# Reading a minibinder interface on a bacterial peroxiredoxin

This site on a bacterial peroxiredoxin posed a mixed chemical problem. Its helices displayed many nonpolar side chains, while the neighboring loops offered acidic groups and exposed backbone. Covering a nonpolar surface is generally favorable, but a polar group stripped of water needs a new partner.

Target sequence: MSDEMPKTVIMCNHGDSDSVMAALIMGAAAAATGDQVLMFFQPGAAKMLVKGELEKYNGLPGLPDPIYLYDSIVTLDGKFILCELGLPNKGIKKEDLREEVEVRMAADFLLMAEGAAKFFSY

Starting minibinder: HETVEEKIARLEREIAANKRKFRKVRREMRKIAGRLSFDELIAAALKYGRVVRRLKKELKAAQ

Predicted structure:
Amino acid sequence: MSDEMPKTVIMCNHGDSDSVMAALIMGAAAAATGDQVLMFFQPGAAKMLVKGELEKYNGLPGLPDPIYLYDSIVTLDGKFILCELGLPNKGIKKEDLREEVEVRMAADFLLMAEGAAKFFSY
Amino acid sequence: HETVEEKIARLEREIAANKRKFRKVRREMRKIAGRLSFDELIAAALKYGRVVRRLKKELKAAQ
């Protein structure tokens, strides 16, 4: 098999700590092993990409700091993408999102995800 | 006395070299990932990721 960097797609539509932390942990692990990580946040989890929201899950027993995970993914060239419908659905302004977040429609994301070998949904 | 063009070429070579090192480390890490703690895995990857990110910023600034 080629040792090309495969794509890992991680969908997140739930904003509770279990769902969000699992998505970030898997994303960081996939990025650390050399995968191109595409994190796609759907409207149900859109608030988690607003500045200040991930920090609320810091200190959970046995889990890493969510900001450490987020920054690790970004540093390893992973991408955080919010479904554009999440903005009107949750009353979120684009300027309130974390700097690294891209806003894209689902169809655009599906094109970005072309050729992905691993898929996870949270 | 490096020209701008020489600096760009050097940074491009350094980025490519560090990406090759990361791919090699990735192959070895995949073999032993179950023996590393999560923190060890992430820290090892960030060592190379930070270097590449810094070099890309330097390249952008040189252009």

Every structure and binding effect described here was computed, not measured. Each design made two replacements in the parent, meaning the best design up to that point. Residues belong to the binder unless marked as the target's.

## Design 1: R30H and G49H

Arg30, on helix 1, formed a salt bridge with target Asp35 and a hydrogen bond to the backbone of target Thr33, near the like charge of target Lys118. Gly49, on helix 2, grazed target Thr75 and Leu76. The replacements were predicted to destabilize the complex, and the parent stayed.

No reliable pose emerged. Histidine, shorter than arginine and mostly neutral, probably could not keep the salt bridge, though crowding at position 49 may also have mattered.

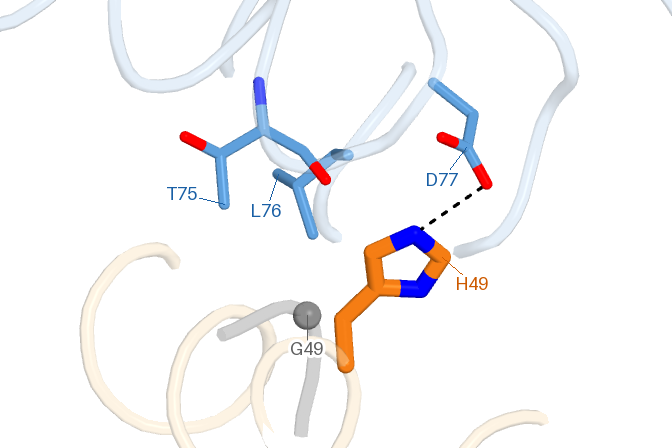
G49H beside target Thr75, Leu76 and Asp77, with the old side chain gray, the new one orange and target residues blue. Here and below, any dashes link polar atoms that lie close in one sampled model; the text goes by what most predictions agree on, which may be fewer bonds.

## Design 2: R27H and K56N

Arg27 had no lasting contact with the target, while Lys56 on helix 2 paired with target Asp77. With these replacements, the complex was expected to form about as readily, so the parent was kept.

Neither new residue engaged the target. The lost salt bridge seemed to be worth little, as is common for ion pairs exposed to water.

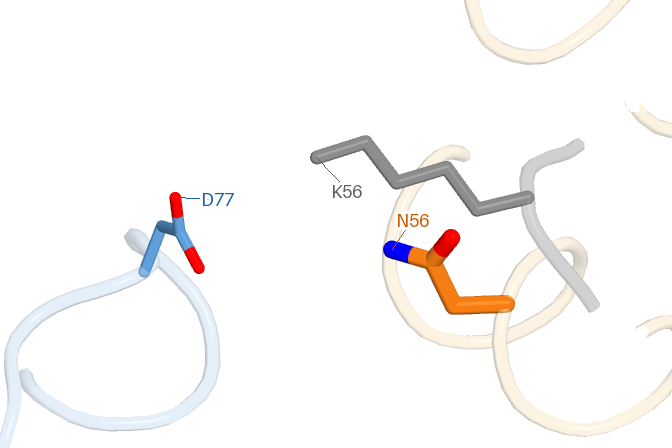
K56N beside target Asp77.

## Design 3: F22M and A33G

On helix 1, Phe22 rested against target Gly34, and Ala33 had no regular partner. Modelled binding rose sharply, and this design became the parent.

Met22 settled against target Leu76, while Gly33 stayed uninvolved. Arg26 gained packing and a backbone hydrogen bond at that same leucine, and Arg53 reached the backbone of target Asp71. Flexible methionine may have let its neighbors seat better than the rigid ring had, although the two replacements were not tested apart.

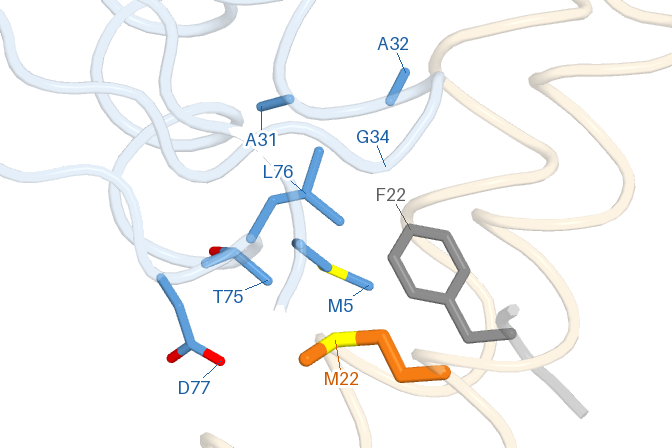
F22M with target Met5, Gly34, Leu76 and their neighbors.

## Design 4: A43M and R53K

On helix 2, Ala43 brushed target Tyr68. Arg53 lay against target Thr75, hydrogen-bonding to it and to the backbone of target Asp71. The computed outcome was a complex of about the same stability, and the parent remained.

Met43 still only brushed the tyrosine, and Lys53 kept just a light touch on the threonine. Arg53's hydrogen bonds therefore appeared dispensable here.

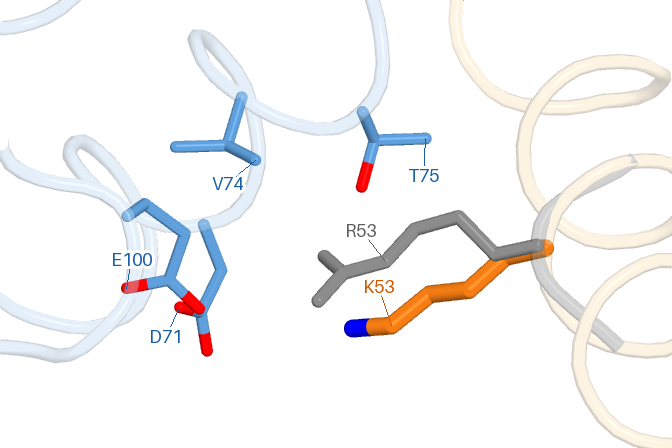
R53K near target Asp71, Val74, Thr75 and Glu100.

## Design 5: R30Y and R50L

Arg30 held target Thr33 and Asp35, whereas Arg50 on helix 2 merely skimmed target Tyr68 and Thr75. After these replacements, the complex was predicted to form far less readily, and neither was kept.

The binder could not be placed with confidence. Tyrosine offers no positive charge to an aspartate, making position 30 the likelier cause.

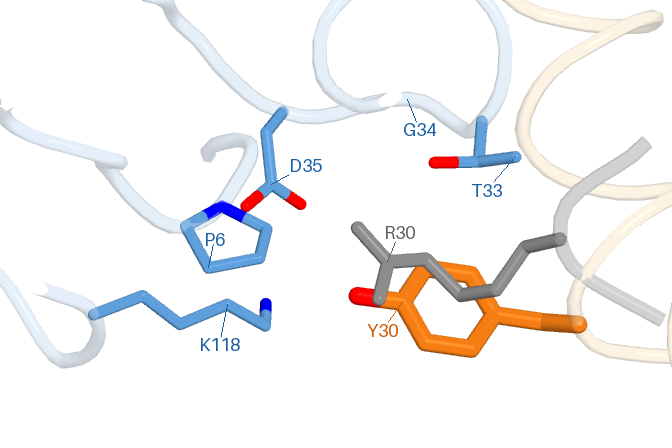
R30Y laid onto the parent's pose, near target Thr33, Asp35 and Lys118.

## Design 6: R30L and F38Y

Arg30 bridged to target Asp35, and Phe38 on helix 2 nestled among target Ile25, Pro64 and Leu69. Binding dropped in the model, so the parent stood.

Leu30 made no steady contact, Met22 left target Leu76, and Arg26 rearranged its contacts. Tyr38 preserved the ring's packing, also reached target Ala29, and hydrogen-bonded to the backbone of target Ile25. Any benefit there apparently failed to offset the losses along helix 1.

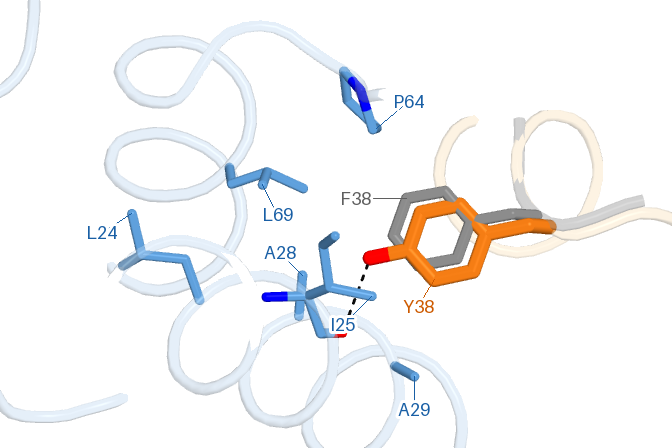
F38Y among target Ile25, Ala29, Pro64 and Leu69.

## Design 7: R26L and R30K

Arg26, on helix 1, hydrogen-bonded to the target backbone at Ala31, Asp35 and Leu76. One turn along, Arg30 engaged target Thr33 and Asp35. The predicted outcome was a greatly destabilized complex, and the parent was retained.

There was no trustworthy pose to inspect. Leucine's side chain cannot donate hydrogen bonds, and lysine keeps arginine's charge without its broad guanidinium group, so either could have contributed.

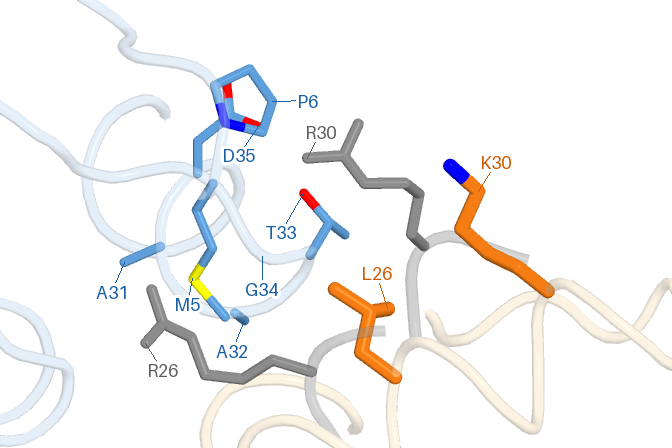
R26L and R30K laid onto the parent's pose, near target Ala31, Thr33 and Asp35.

## Design 8: M22F and R26V

Met22 leaned on target Leu76, while Arg26 supplemented its backbone bonds by packing against target Met5, Gly34 and Leu76. With both replaced, the complex was expected to form much less readily, and the parent stayed.

Phe22 returned to target Gly34, and Val26 lay against target Thr33 and Gly34 without hydrogen bonds. Arg53 also released target Asp71. The pair seemed to undo the seating gained in design 3.

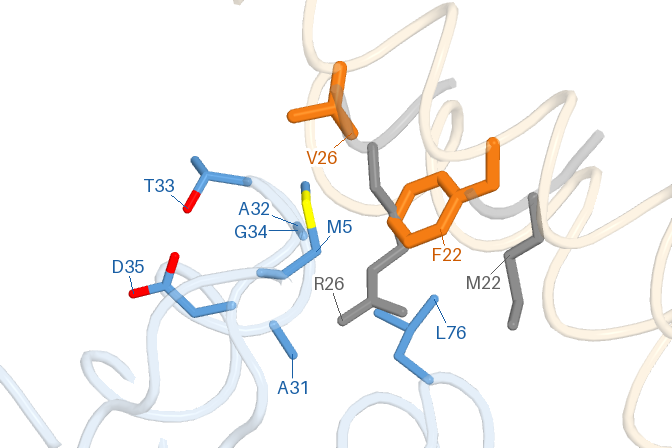
R26V and M22F near target Met5, Thr33, Gly34 and Leu76.

## Design 9: R30N and A43F

Arg30 was paired with target Asp35, and Ala43 sat at the edge of target Tyr68. Computed binding fell steeply, and the design was set aside.

Its pose was uncertain. Asparagine can hydrogen-bond but probably lacked the reach and charge needed at position 30; a penalty from the bulky Phe43 could not be excluded.

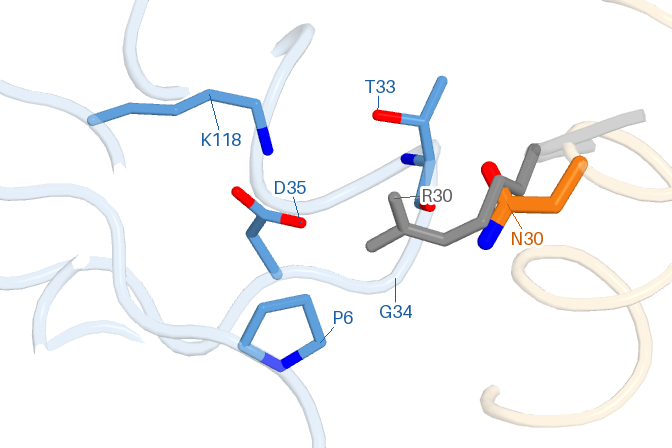
R30N laid onto the parent's pose, beside target Thr33, Asp35 and Lys118.

## Design 10: M29L and A43E

Met29 on helix 1 lightly touched target Ala32 and Thr33, as Ala43 did target Tyr68. These replacements stabilized the predicted complex, giving a new parent.

Glu43 both packed against the tyrosine and hydrogen-bonded to it. Leu29 remained peripheral, and Arg26 gained contact with target Ala32. A carboxylate suits a tyrosine hydroxyl, so Glu43 offered the more visible explanation, though Leu29, a good helix former, may have helped.

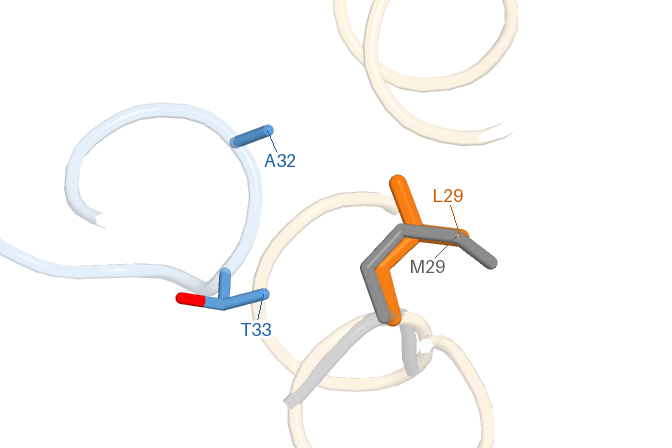
M29L beside target Ala32 and Thr33.

## Design 11: R26Y and L41N

Arg26 bonded to the target backbone, and Leu41 on helix 2 covered target Ala32 and Thr33. Once they were replaced, the modelled complex formed far less readily, and the parent was kept.

Tyr26 packed against target Met5 and Ala32 through Gly34 but made no hydrogen bonds. Asn41 scarcely reached target Ala32, and Met22 lost target Leu76. Missing backbone bonds and poorer nonpolar cover probably outweighed a regained salt bridge between Lys56 and target Asp77.

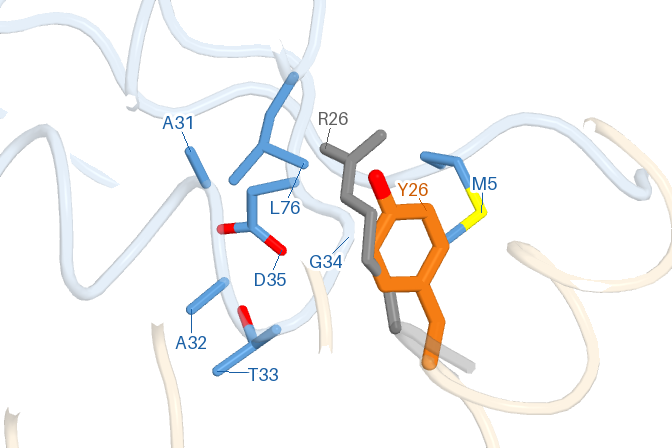
R26Y near target Met5, Ala32, Gly34 and Leu76.

## Design 12: R26I and R53H

Arg26 linked the backbone of target Ala31, Asp35 and Leu76. In this parent, Arg53 held target Thr75 and formed a salt bridge with target Glu100. Predicted binding dropped, and neither replacement was carried forward.

Ile26 rested on target Thr33 and Gly34, and His53 on target Thr75, both without polar bonds. Met22 again slipped off target Leu76, suggesting that Arg26 helped position its neighbor. The contacts did not explain why the penalty was milder than in other designs lacking Arg26.

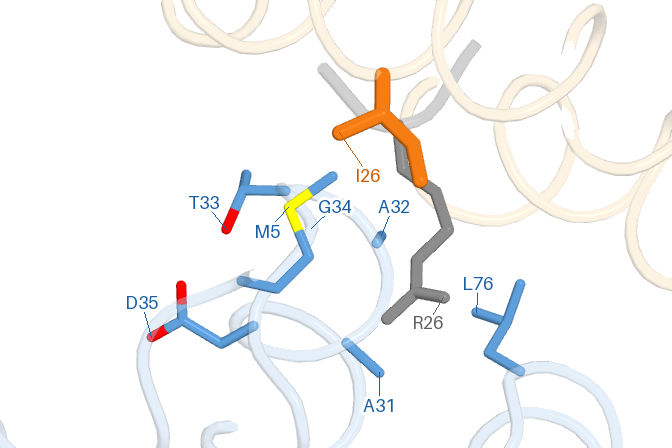
R26I near target Thr33, Gly34, Asp35 and Leu76.

## Design 13: R23Y and G33A

On helix 1, Arg23 lay against target Met5, and Gly33 had no steady partner. The computed outcome was a more stable complex, and this design became the parent.

Tyr23 kept the methionine contact and hydrogen-bonded to target Asp77, which also gained a salt bridge from Lys19. The restored Ala33 just grazed target Thr33. Tyrosine plausibly suited a spot with both nonpolar and acidic neighbors, while alanine may have steadied the helix.

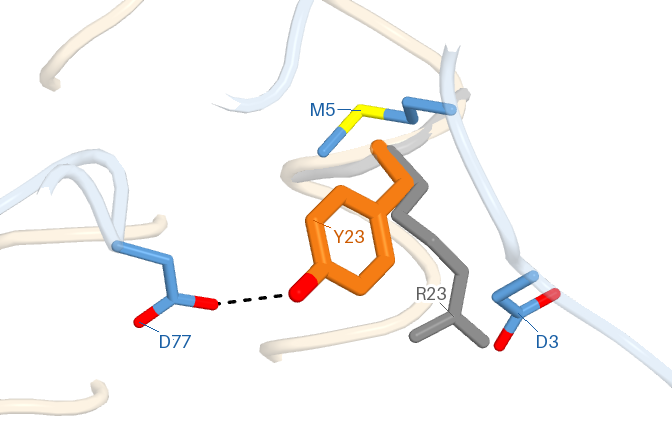
R23Y with target Asp3, Met5 and Asp77.

## Design 14: L29V and R30P

Leu29 skimmed target Ala32, while Arg30 gripped target Thr33 and Asp35. With these replacements, the complex was expected to form far less readily, so the parent remained.

Val29 stayed marginal. Pro30 touched the threonine but made neither the hydrogen bond nor the salt bridge, and Lys19 and Met22 lost their partners. Proline lacks a backbone amide hydrogen, so it may also have distorted helix 1.

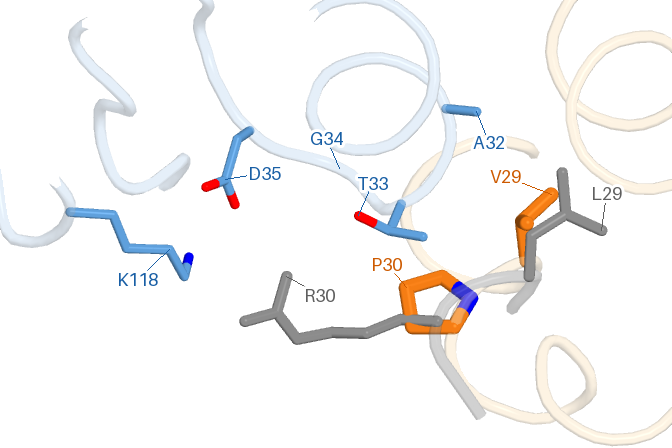
R30P and L29V near target Ala32, Thr33 and Asp35.

## Design 15: Y23V and F38N

Tyr23 spanned target Met5 and Asp77, and Phe38 covered target Ile25, Pro64 and Leu69. Binding declined according to the model, and the parent stood.

Val23 retained the methionine contact, but the aspartate lost its bonds to both position 23 and Lys19. Asn38 hardly reached target Ile25 and Ala29, and was probably too small and polar for that hydrophobic patch. Either loss could have accounted for the result.

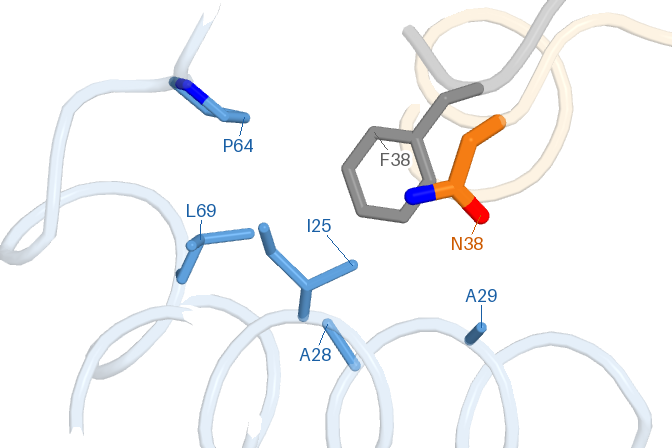
F38N among target Ile25, Ala29, Pro64 and Leu69.

## Design 16: E43D and L46M

Glu43 packed against and hydrogen-bonded to target Tyr68. One turn along helix 2, Leu46 contacted target Tyr68, Ser72, Thr75 and Leu76. The replacements destabilized the modelled complex and were not kept.

The shorter Asp43 preserved the hydrogen bond without the packing, and Met46 traded the tyrosine for target Asp71. Both conservative changes thus uncovered the same ring, suggesting that a hydrogen bond alone was not enough there.

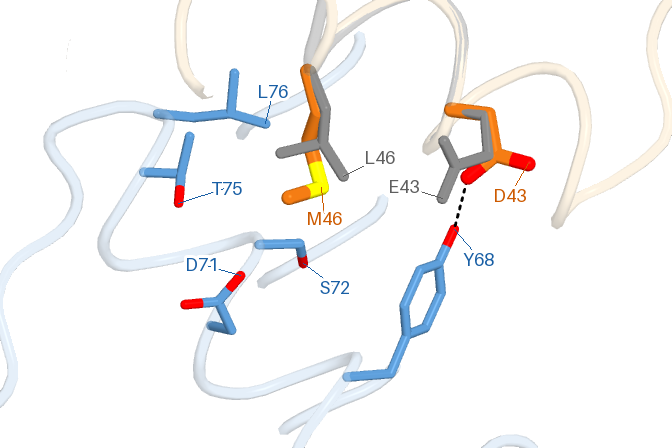
L46M and E43D beside target Tyr68, Asp71, Ser72, Thr75 and Leu76.

## Design 17: F38V and R50V

Phe38 occupied the patch formed by target Ile25, Pro64 and Leu69, while Arg50 brushed target Tyr68 and Thr75. With valine at both positions, the complex was predicted to form much less readily, and the parent stayed.

Val38 only grazed target Ile25, Val50 remained peripheral, and Glu43 lost its packing against target Tyr68. Hydrophobicity without reach seemed insufficient at position 38. Valine is also a poor helix former, which may have added to the cost.

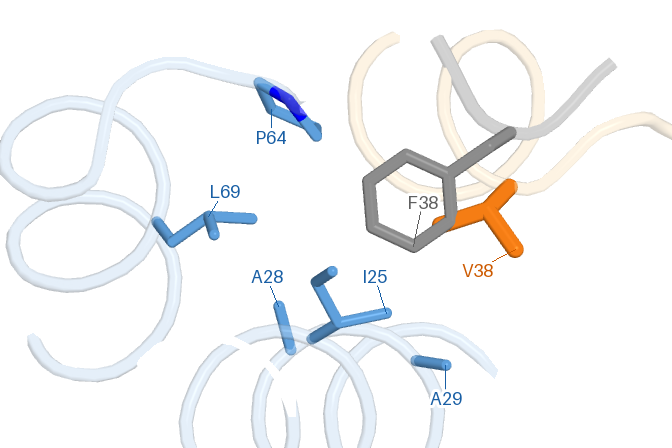
F38V among target Ile25, Pro64 and Leu69.

## Design 18: I42E and R53Y

Ile42 on helix 2 sat against target Ala28 and Tyr68, and Arg53 engaged target Thr75 and Glu100. Computed binding dropped sharply, and the parent was retained.

No dependable pose was found. Since design 4 had tolerated lysine at position 53, burying a charge at position 42 was the stronger suspect, although tyrosine, unlike lysine, also removed a positive charge.

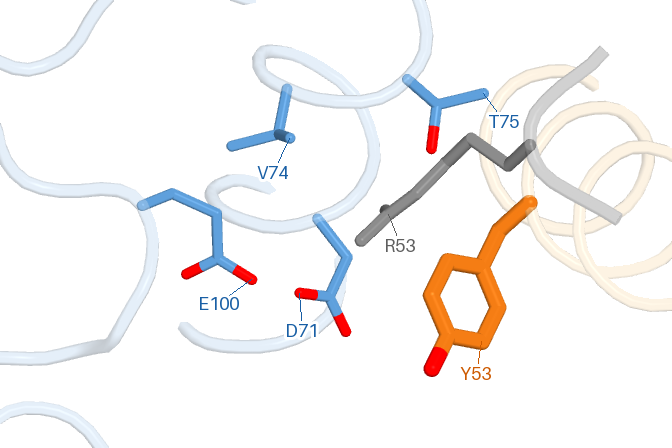
R53Y laid onto the parent's pose, near target Asp71, Val74, Thr75 and Glu100.

## The overall best design

Design 13 ranked highest, with predicted binding far better than that of the start. It carried F22M, R23Y, M29L and A43E, position 33 having returned to alanine.

Its sequence: HETVEEKIARLEREIAANKRKMYKVRRELRKIAGRLSFDELIEAALKYGRVVRRLKKELKAAQ

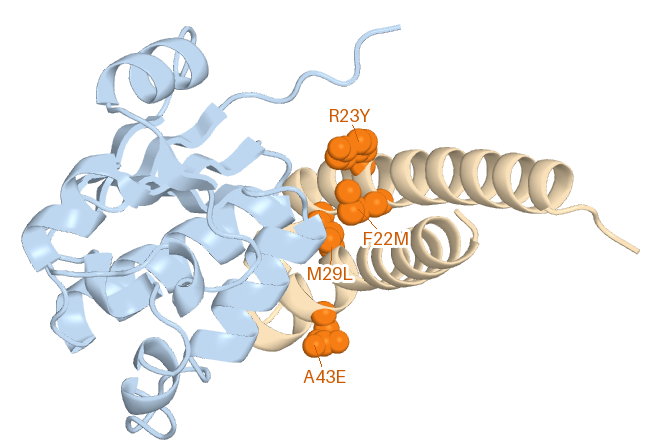
The whole final complex, with the target pale blue, the binder pale orange and side chains that differ from the start as orange spheres.

## What this target wants from a binder

On helix 1, the predictions favored arginine at positions 26 and 30. Arg26 supplied hydrogen bonds to the backbone of target Ala31, Asp35 and Leu76, while Arg30 joined the backbone of target Thr33 and the carboxylate of target Asp35. Every design replacing either ranked lower, though always with a second replacement present. The preferred designs also placed a flexible, nonpolar Met22 against target Leu76 and an aromatic hydrogen-bond donor, Tyr23, between target Met5 and Asp77.

On helix 2, they favored a nonpolar face: a large ring at position 38 for target Ile25, Pro64 and Leu69, followed by Leu41, Ile42 and Leu46 against the target's helices. The small Ala45 shared that face but was never varied. At its edge, Glu43 was long enough both to cover target Tyr68 and to hydrogen-bond to it.

The predictions argued against shrinking the ring at position 38, putting polar or charged groups at positions 41 and 42, and introducing proline at position 30. They were more forgiving of lysine at 53 and asparagine at 56, so not every salt bridge or hydrogen bond in the modelled interface deserved equal weight.